# Reshaping a nanobody against phosphoserine phosphatase

The starting design is a nanobody that sits against a phosphoserine phosphatase from Paenibacillus, mainly through its CDR2 and CDR3 loops. All structures and effects on binding described here come from computer prediction, not from experiment.

Target sequence: MKPFAFLSDFDGTLSQRDFYHLMIDRFFPEWGNQFYQDWKKTKKINVEFLNIIFGKLNLTEEQLLDEIRKIPLTPGAIEFVNEVQARGGDFYIVSAGTSWYIERLLQVLEIPNVTVISMPAVHENGALRIAPDTANPFFSEVFGLDKRKVLEDIRGRYRTVLFAGDSEPDLEAAKAADIAFARGELRELLKRDGVSHVPVDDYHAISGYLNNNGWPE

Starting nanobody: DVQLVESGGGLVQPGGSLRLSCAASGRITRFNPFGWFRQAPGKAREFVVAISGDGLKYDAVSLEGRFTISRDNAKNTVYLQINSLRPEDTAVYYCASTRAGYIISLQPEDSYDYWGQGTLVTVSS

A model of the two together, with the target as the first chain:
Amino acid sequence: MKPFAFLSDFDGTLSQRDFYHLMIDRFFPEWGNQFYQDWKKTKKINVEFLNIIFGKLNLTEEQLLDEIRKIPLTPGAIEFVNEVQARGGDFYIVSAGTSWYIERLLQVLEIPNVTVISMPAVHENGALRIAPDTANPFFSEVFGLDKRKVLEDIRGRYRTVLFAGDSEPDLEAAKAADIAFARGELRELLKRDGVSHVPVDDYHAISGYLNNNGWPE
Amino acid sequence: DVQLVESGGGLVQPGGSLRLSCAASGRITRFNPFGWFRQAPGKAREFVVAISGDGLKYDAVSLEGRFTISRDNAKNTVYLQINSLRPEDTAVYYCASTRAGYIISLQPEDSYDYWGQGTLVTVSS
């Protein structure tokens, strides 16, 4: 049994901004922001939404890589991944977006040995299309990926499972984790549900908490 | 369930080339990742190359780019192209896969749920 796993959401947690927001601001600032605001009135951000945004792209894979290089990471993110690994832990990225940009970012940044659990996508005709698999055991009708099922699937391999997230798709995983670190909306959701958590603004704060309270062994 | 069948192994001369095939069947899509591993006599099984469900390729740095993975989604078949063969490449080569959208940590063999029976490559000395 391994000492611990750290599970992190990507968009808005490990990165400062959702990749779809970066694409909207860059390529569809008027239409994309209006579409996002209209969508949010009655629907959750899901695979259908993402495929509409990413489906309007007209970028070569090389041009997409240029945009991926611009993804702003949360302060302390890279240092924290390295520290988890140096302390004998395994780092997981668990994302309701797509692994397509996450795994490419990890290669560009030369960050090895990170497990990404997310939906794959295909690059066709300048666009990205996320390909959910309804037969996948981690499939979620609401969010595309059920992060709590992911956490529960790996839990038996580790003495301790930690989780960091920022929004509603993270809620059930945060409830199931041994320690939950929360940014943004997730803080309020966990407080509402009476669930213990550590409010944080960045990965320096997460590292600081673990340094002061002890890293899992 | 997923079934993997390797083929294309055999005896080759040093400096030659060989292409191995891995035919996949069962509950498989173009988005399942695939890896190739090898086990030389008396050694642990080691990572060679992989391709993610997103089409990103990974290779073992020590193999100096002589090994290339490719995928034919229409045939549900993954290939391993081996160039500039050396006697130390003599091994049983295994194809491996896991659930779609599940794993992008493709070097550890523990990341893979499904394994073929292997195909032997012998490089003459």

Residues are numbered sequentially along each chain, not by an antibody scheme. CDR2 lies along the target helix bearing Glu103, Arg104 and Gln107, CDR3 pairs with the strand at target Val116, and CDR1 reaches target Val122 and Glu124. Each mutant is built on the working design, the best so far, and compared with it.

## L56F, Y58K, S105F

Binder Leu56 rests on the target helix, Tyr58 hydrogen-bonds to target Glu103, and Ser105 lies against target Thr115. Would L56F, Y58K and S105F be worth keeping?

No, predicted binding declines steeply. The mutant cannot be placed reliably, perhaps because two helix contacts change at once.

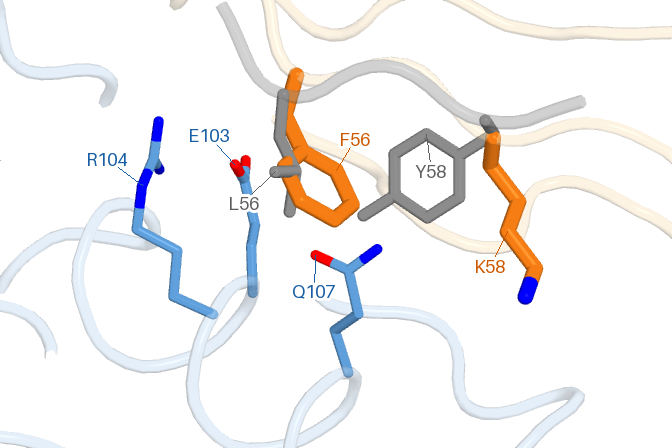
L56F and Y58K beside target Glu103, Arg104 and Gln107, with old side chains gray, new ones orange and target residues blue. Dashes in these pictures mark polar contacts in a single prediction; the discussion ignores those that don't recur across predictions.

## R27P, F31Y, G53A, S105D

Binder Phe31 covers target Pro120, Val122 and Ala131. Arg27 and Gly53 only graze the target, and Ser105 meets target Thr115. Following R27P, F31Y, G53A and S105D, how does binding compare?

It is predicted to be far worse. Tyr31 gains a hydrogen bond to target Arg129 but leaves Pro120, which Ala53 now meets. Pro27 has no lasting contact, and Asp105 leaves target Thr115. The lost packing may outweigh the new bond.

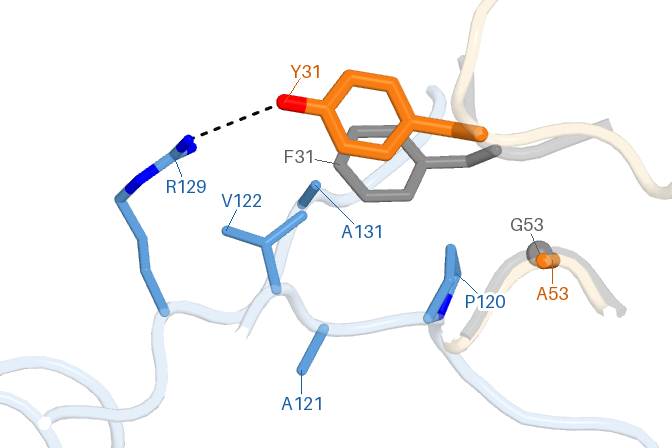
F31Y and G53A near target Pro120, Val122, Arg129 and Ala131.

## G55Q, S105N

Binder Gly55 brushes target Arg104, and Ser105 rests on target Thr115. Were the binder to carry G55Q and S105N, how would it fare?

Far better, by prediction, and this becomes the working design. Gln55 and Asn105 keep the same partners, so the contacts do not explain the gain.

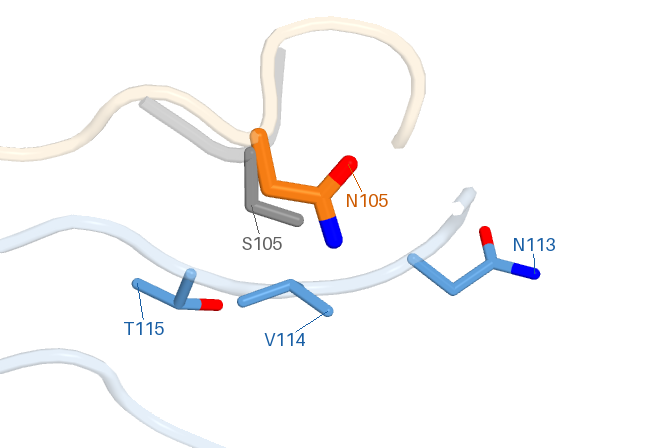
S105N beside target Asn113, Val114 and Thr115.

## R30E, D54S, N105I

Binder Arg30 now leans on target Val122, and Asn105 on target Thr115. Asp54 hydrogen-bonds to target Ser99 and nearby backbone, close to the like-charged Glu103. Do R30E, D54S and N105I compromise recognition?

Yes, modelled recognition suffers. Glu30 forms a salt bridge with target Arg129, and Ser54 keeps the Ser99 bond but packs less widely. Ile105 only skims the surface, and binder Tyr58 loses target Gln107. Looser packing may be the cost.

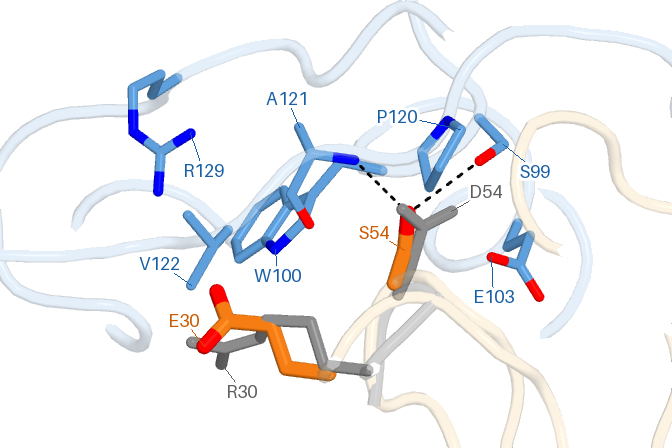
D54S and R30E with target Ser99, Trp100, Glu103 and Arg129.

## D54E, Q55G, N105F, L106N

Binder Asp54 nestles between target Ser99, Trp100 and Pro120. Gln55 grazes target Arg104, Asn105 meets target Thr115, and Leu106 has no regular partner. Are D54E, Q55G, N105F and L106N worth adopting?

No, computed binding falls sharply. The nanobody shifts, and Phe105 lands on target Leu106 and Gln107. CDR3 gains a backbone bond to target Ser118, but binder Lys57 and Tyr58 lose their hydrogen bonds to the helix. The larger side chains at 54 and 105 may force the move.

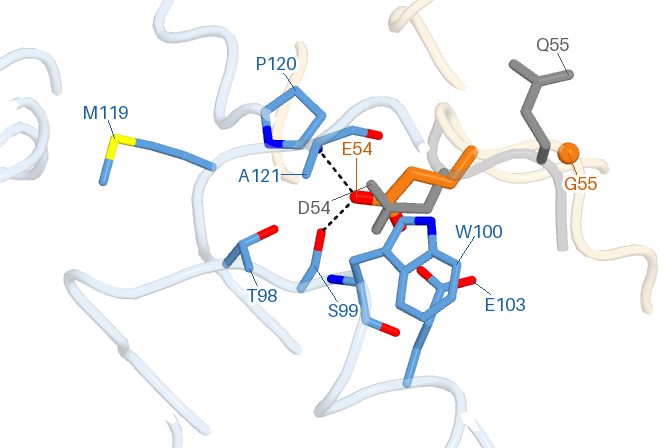
D54E and Q55G near target Ser99, Trp100, Glu103 and Pro120.

## D54F, K57T, Y102D

Binder Asp54 bonds to target Ser99, and the Lys57 backbone to target Gln107. Tyr102 lies among target Ser118, Met119, Asn136, Phe138 and Leu145. How does the binder compare after D54F, K57T and Y102D?

It is expected to bind far worse, and no dependable placement emerges. Phenylalanine cannot make the side-chain hydrogen bonds of Asp54, and aspartate probably suits the partly hydrophobic surroundings of Tyr102 poorly.

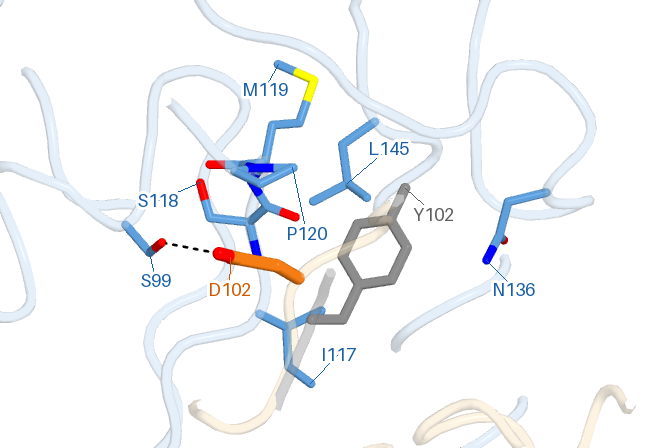
Y102D among target Ser118, Met119, Asn136 and Leu145.

## L56Y, Y58G

Binder Leu56 and Tyr58 both touch target Glu103 and Gln107. How would a mutant with L56Y and Y58G fare?

Likely far worse, with the model unable to settle on a pose. Glycine has no side chain to bond with target Glu103, and tyrosine may crowd the helix.

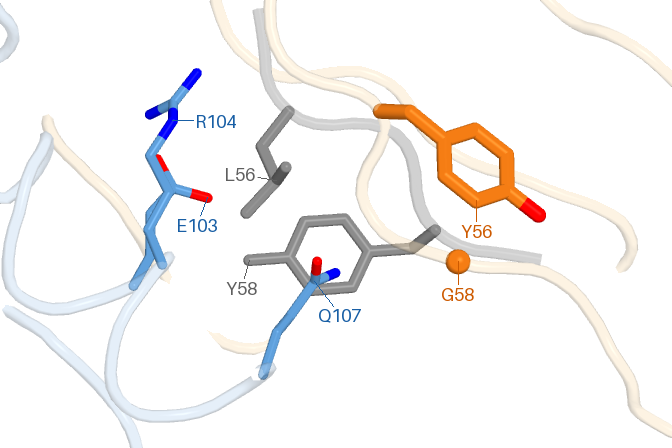
L56Y and Y58G laid onto the earlier pose, beside target Glu103, Arg104 and Gln107.

## D54S, Q55G, I104V

Binder Asp54 sits near target Glu103, and Gln55 skims target Arg104. Ile104 touches target Ser99, Glu103 and Val116, pairing with the Val116 backbone. Do D54S, Q55G and I104V compromise recognition?

No, predicted recognition improves, and all three swaps enter the working design. Ser54 keeps the bond to target Ser99 without placing a negative charge beside Glu103. Val104 keeps the backbone pairing, and binder Ile103 gains target Ile117. Charge relief may help, but D54S also appeared in a losing mutant, so it cannot take the credit alone.

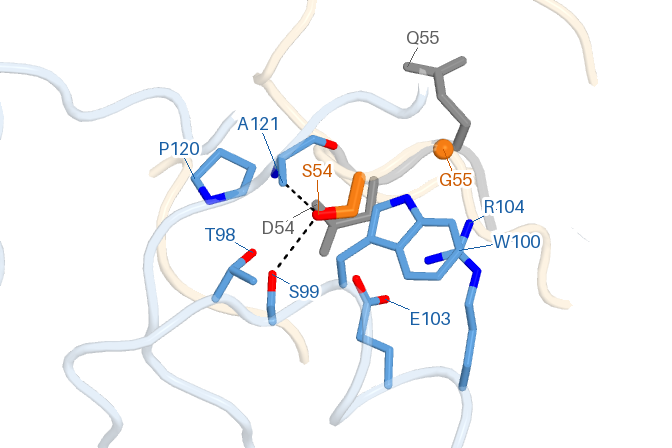
D54S and Q55G near target Ser99, Trp100, Glu103 and Arg104.

## R30E, G55R, N105R, Q107R

Binder Arg30 now forms a salt bridge with target Glu124. Gly55 brushes target Arg104, Asn105 hydrogen-bonds to target Thr115, and binder Gln107 has no stable contact. Would R30E, G55R, N105R and Q107R be worth keeping?

Yes, modelled binding improves, and all four carry forward. The contacts offer little explanation: the salt bridge and the Thr115 hydrogen bond disappear, Arg55 only grazes the target, and Arg107 stays free. Arg105 still rests on target Thr115, and binder Tyr102 gains contact with target Asp133.

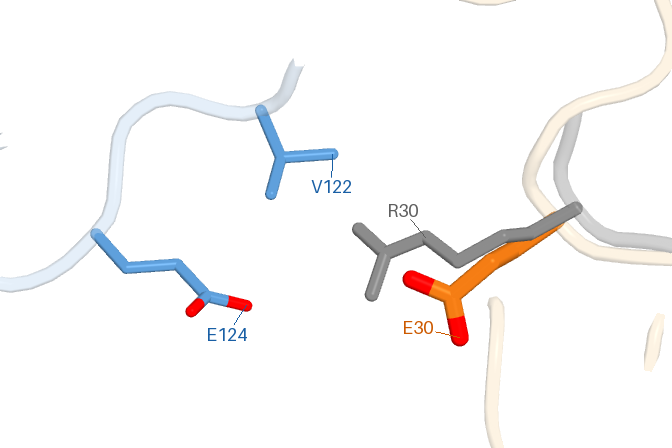
R30E near target Val122 and Glu124.

## L56Q, K57W, Y58H

Binder Leu56 lies on the helix, while Lys57 and Tyr58 bond to target Gln107 and Glu103, respectively. Where do L56Q, K57W and Y58H leave binding?

Far below the working design, in the prediction, and with no trustworthy pose. Glutamine is less hydrophobic than leucine, and histidine may be too short to reach target Glu103.

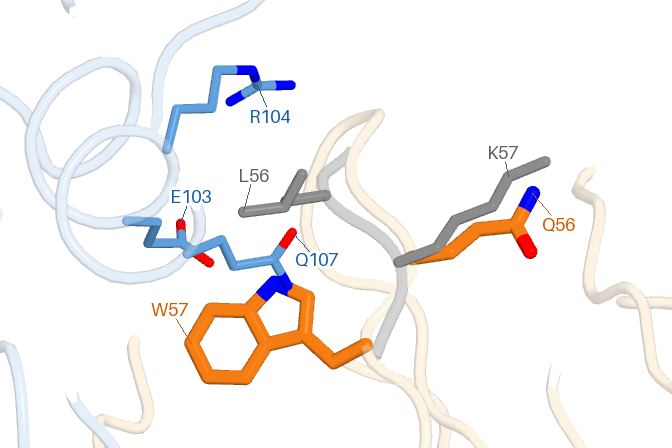
L56Q and K57W laid onto the earlier pose, beside target Glu103, Arg104 and Gln107.

## S54N, Y102D

Binder Ser54 bonds to target Ser99. Tyr102 pairs with the backbone of target Ser118 and spreads across Met119, Pro120, Asp133, Asn136 and Leu145. How would the binder fare with S54N and Y102D?

Likely far worse. Asn54 adds a hydrogen bond to target Glu103, but Asp102 holds nothing consistently. The pose shifts, and binder Val104 loses its pairing with target Val116. This suggests that the tyrosine ring helps seat the whole CDR3 loop.

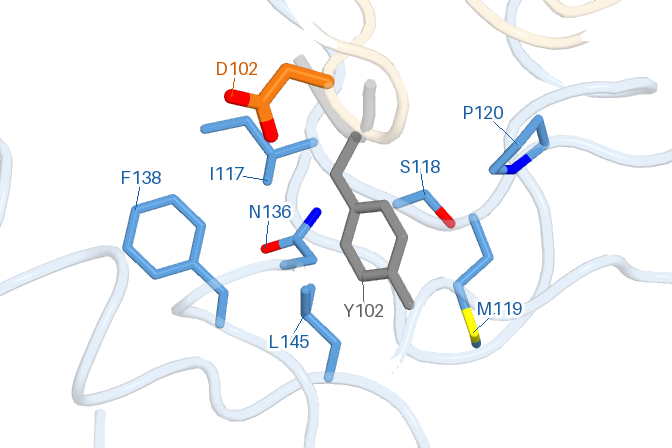
Y102D among target Ser118, Met119, Asn136 and Phe138.

## F31V, S52A, K57L, Y58N

Binder Phe31 covers target Pro120 and Val122, Ser52 and Tyr58 both bond to target Glu103, and Lys57 to target Gln107. Do F31V, S52A, K57L and Y58N compromise recognition?

Yes, severely in the model, which finds no convincing arrangement. Removing both hydroxyls that serve target Glu103 is a plausible cause, as is shrinking Phe31.

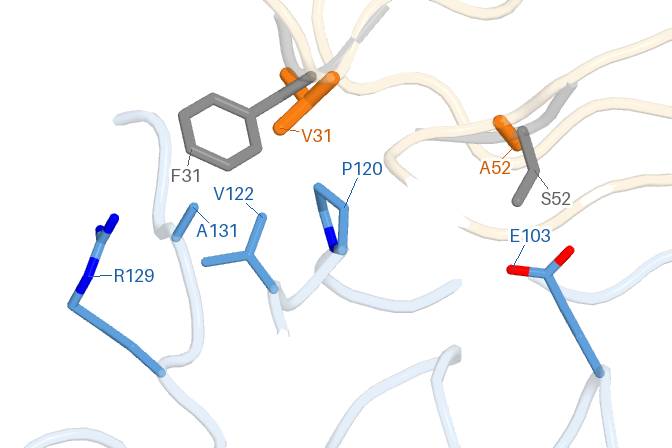
F31V and S52A laid onto the earlier pose, near target Glu103, Pro120 and Val122.

## E30Q, F31Y, Y102N

Binder Glu30 skims target Val122, Phe31 rests on it, and Tyr102 lies between target Met119 and Asn136. Are E30Q, F31Y and Y102N worth adopting?

No, predicted binding drops heavily and the pose is uncertain. Asparagine probably cannot fill the space left by Tyr102, and a hydroxyl at 31 may suit its nonpolar patch poorly.

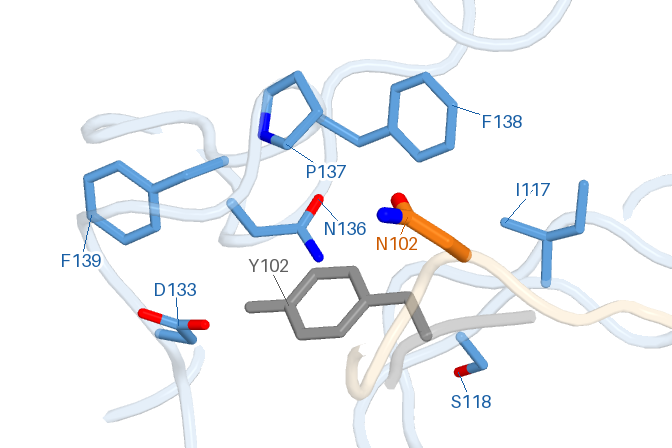
Y102N laid onto the earlier pose, near target Ser118, Asp133, Asn136 and Phe138.

## S54L, Y102K

Binder Ser54 bonds to target Ser99, and Tyr102 to the backbone of target Ser118 and Asp133. How does binding compare following S54L and Y102K?

It is computed to be far worse, without a reliable pose. Leucine lacks serine's hydroxyl, and flexible, charged lysine is probably a poor substitute for a flat ring.

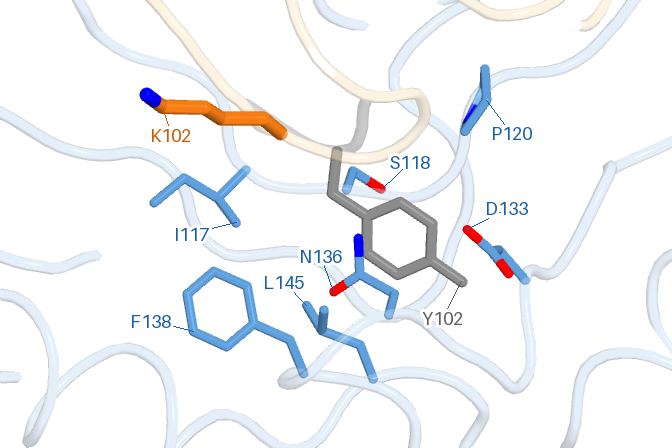
Y102K laid onto the earlier pose, near target Ser118, Asp133, Phe138 and Leu145.

## S54Y, Y102L, V104L

Binder Ser54 tucks against target Trp100, Tyr102 against target Met119 and Leu145, and Val104 against target Val116. How would a mutant carrying S54Y, Y102L and V104L fare?

Likely far worse, with no credible placement. Tyrosine may be too large for position 54, and hydrophobicity alone may not suffice at 102.

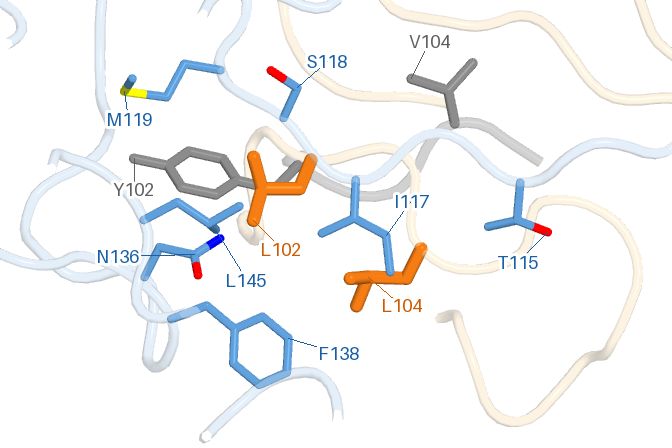
Y102L and V104L near target Thr115, Ile117, Ser118 and Met119.

## What this target wants from a binder

The best design overall carries R30E, D54S, G55R, I104V, S105R and Q107R relative to the start. It is predicted to bind far better than the starting design, with a confidently modelled interface.

Final nanobody: DVQLVESGGGLVQPGGSLRLSCAASGRITEFNPFGWFRQAPGKAREFVVAISGSRLKYDAVSLEGRFTISRDNAKNTVYLQINSLRPEDTAVYYCASTRAGYIVRLRPEDSYDYWGQGTLVTVSS

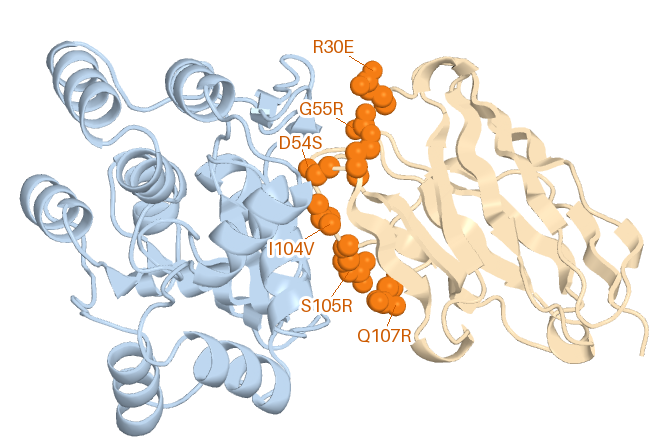
The final complex, with the target pale blue, the binder pale orange and side chains that differ from the start as orange spheres.

On the target helix, the predictions favor hydroxyls at binder positions 52 and 58 for target Glu103, leucine at 56, and the backbone bond from 57 to target Gln107. Position 54 appears to suit a small polar residue that bonds to target Ser99.

In CDR3, they favor tyrosine at 102, isoleucine at 103, and valine or isoleucine at 104, with backbone pairing to target Ser118 and Val116. Position 105 does best with asparagine or arginine against target Thr115. In CDR1, phenylalanine at 31 suits the patch of target Pro120, Val122 and Ala131. Binder positions 30, 55 and 107 lie at the margins and accept charged residues.

The predictions argue against bulk at 54, replacing Phe31 or Tyr102, and rewriting positions 56 to 58. Since every mutant combines swaps, these preferences are inferences, and a new hydrogen bond or salt bridge does not by itself signal better predicted binding.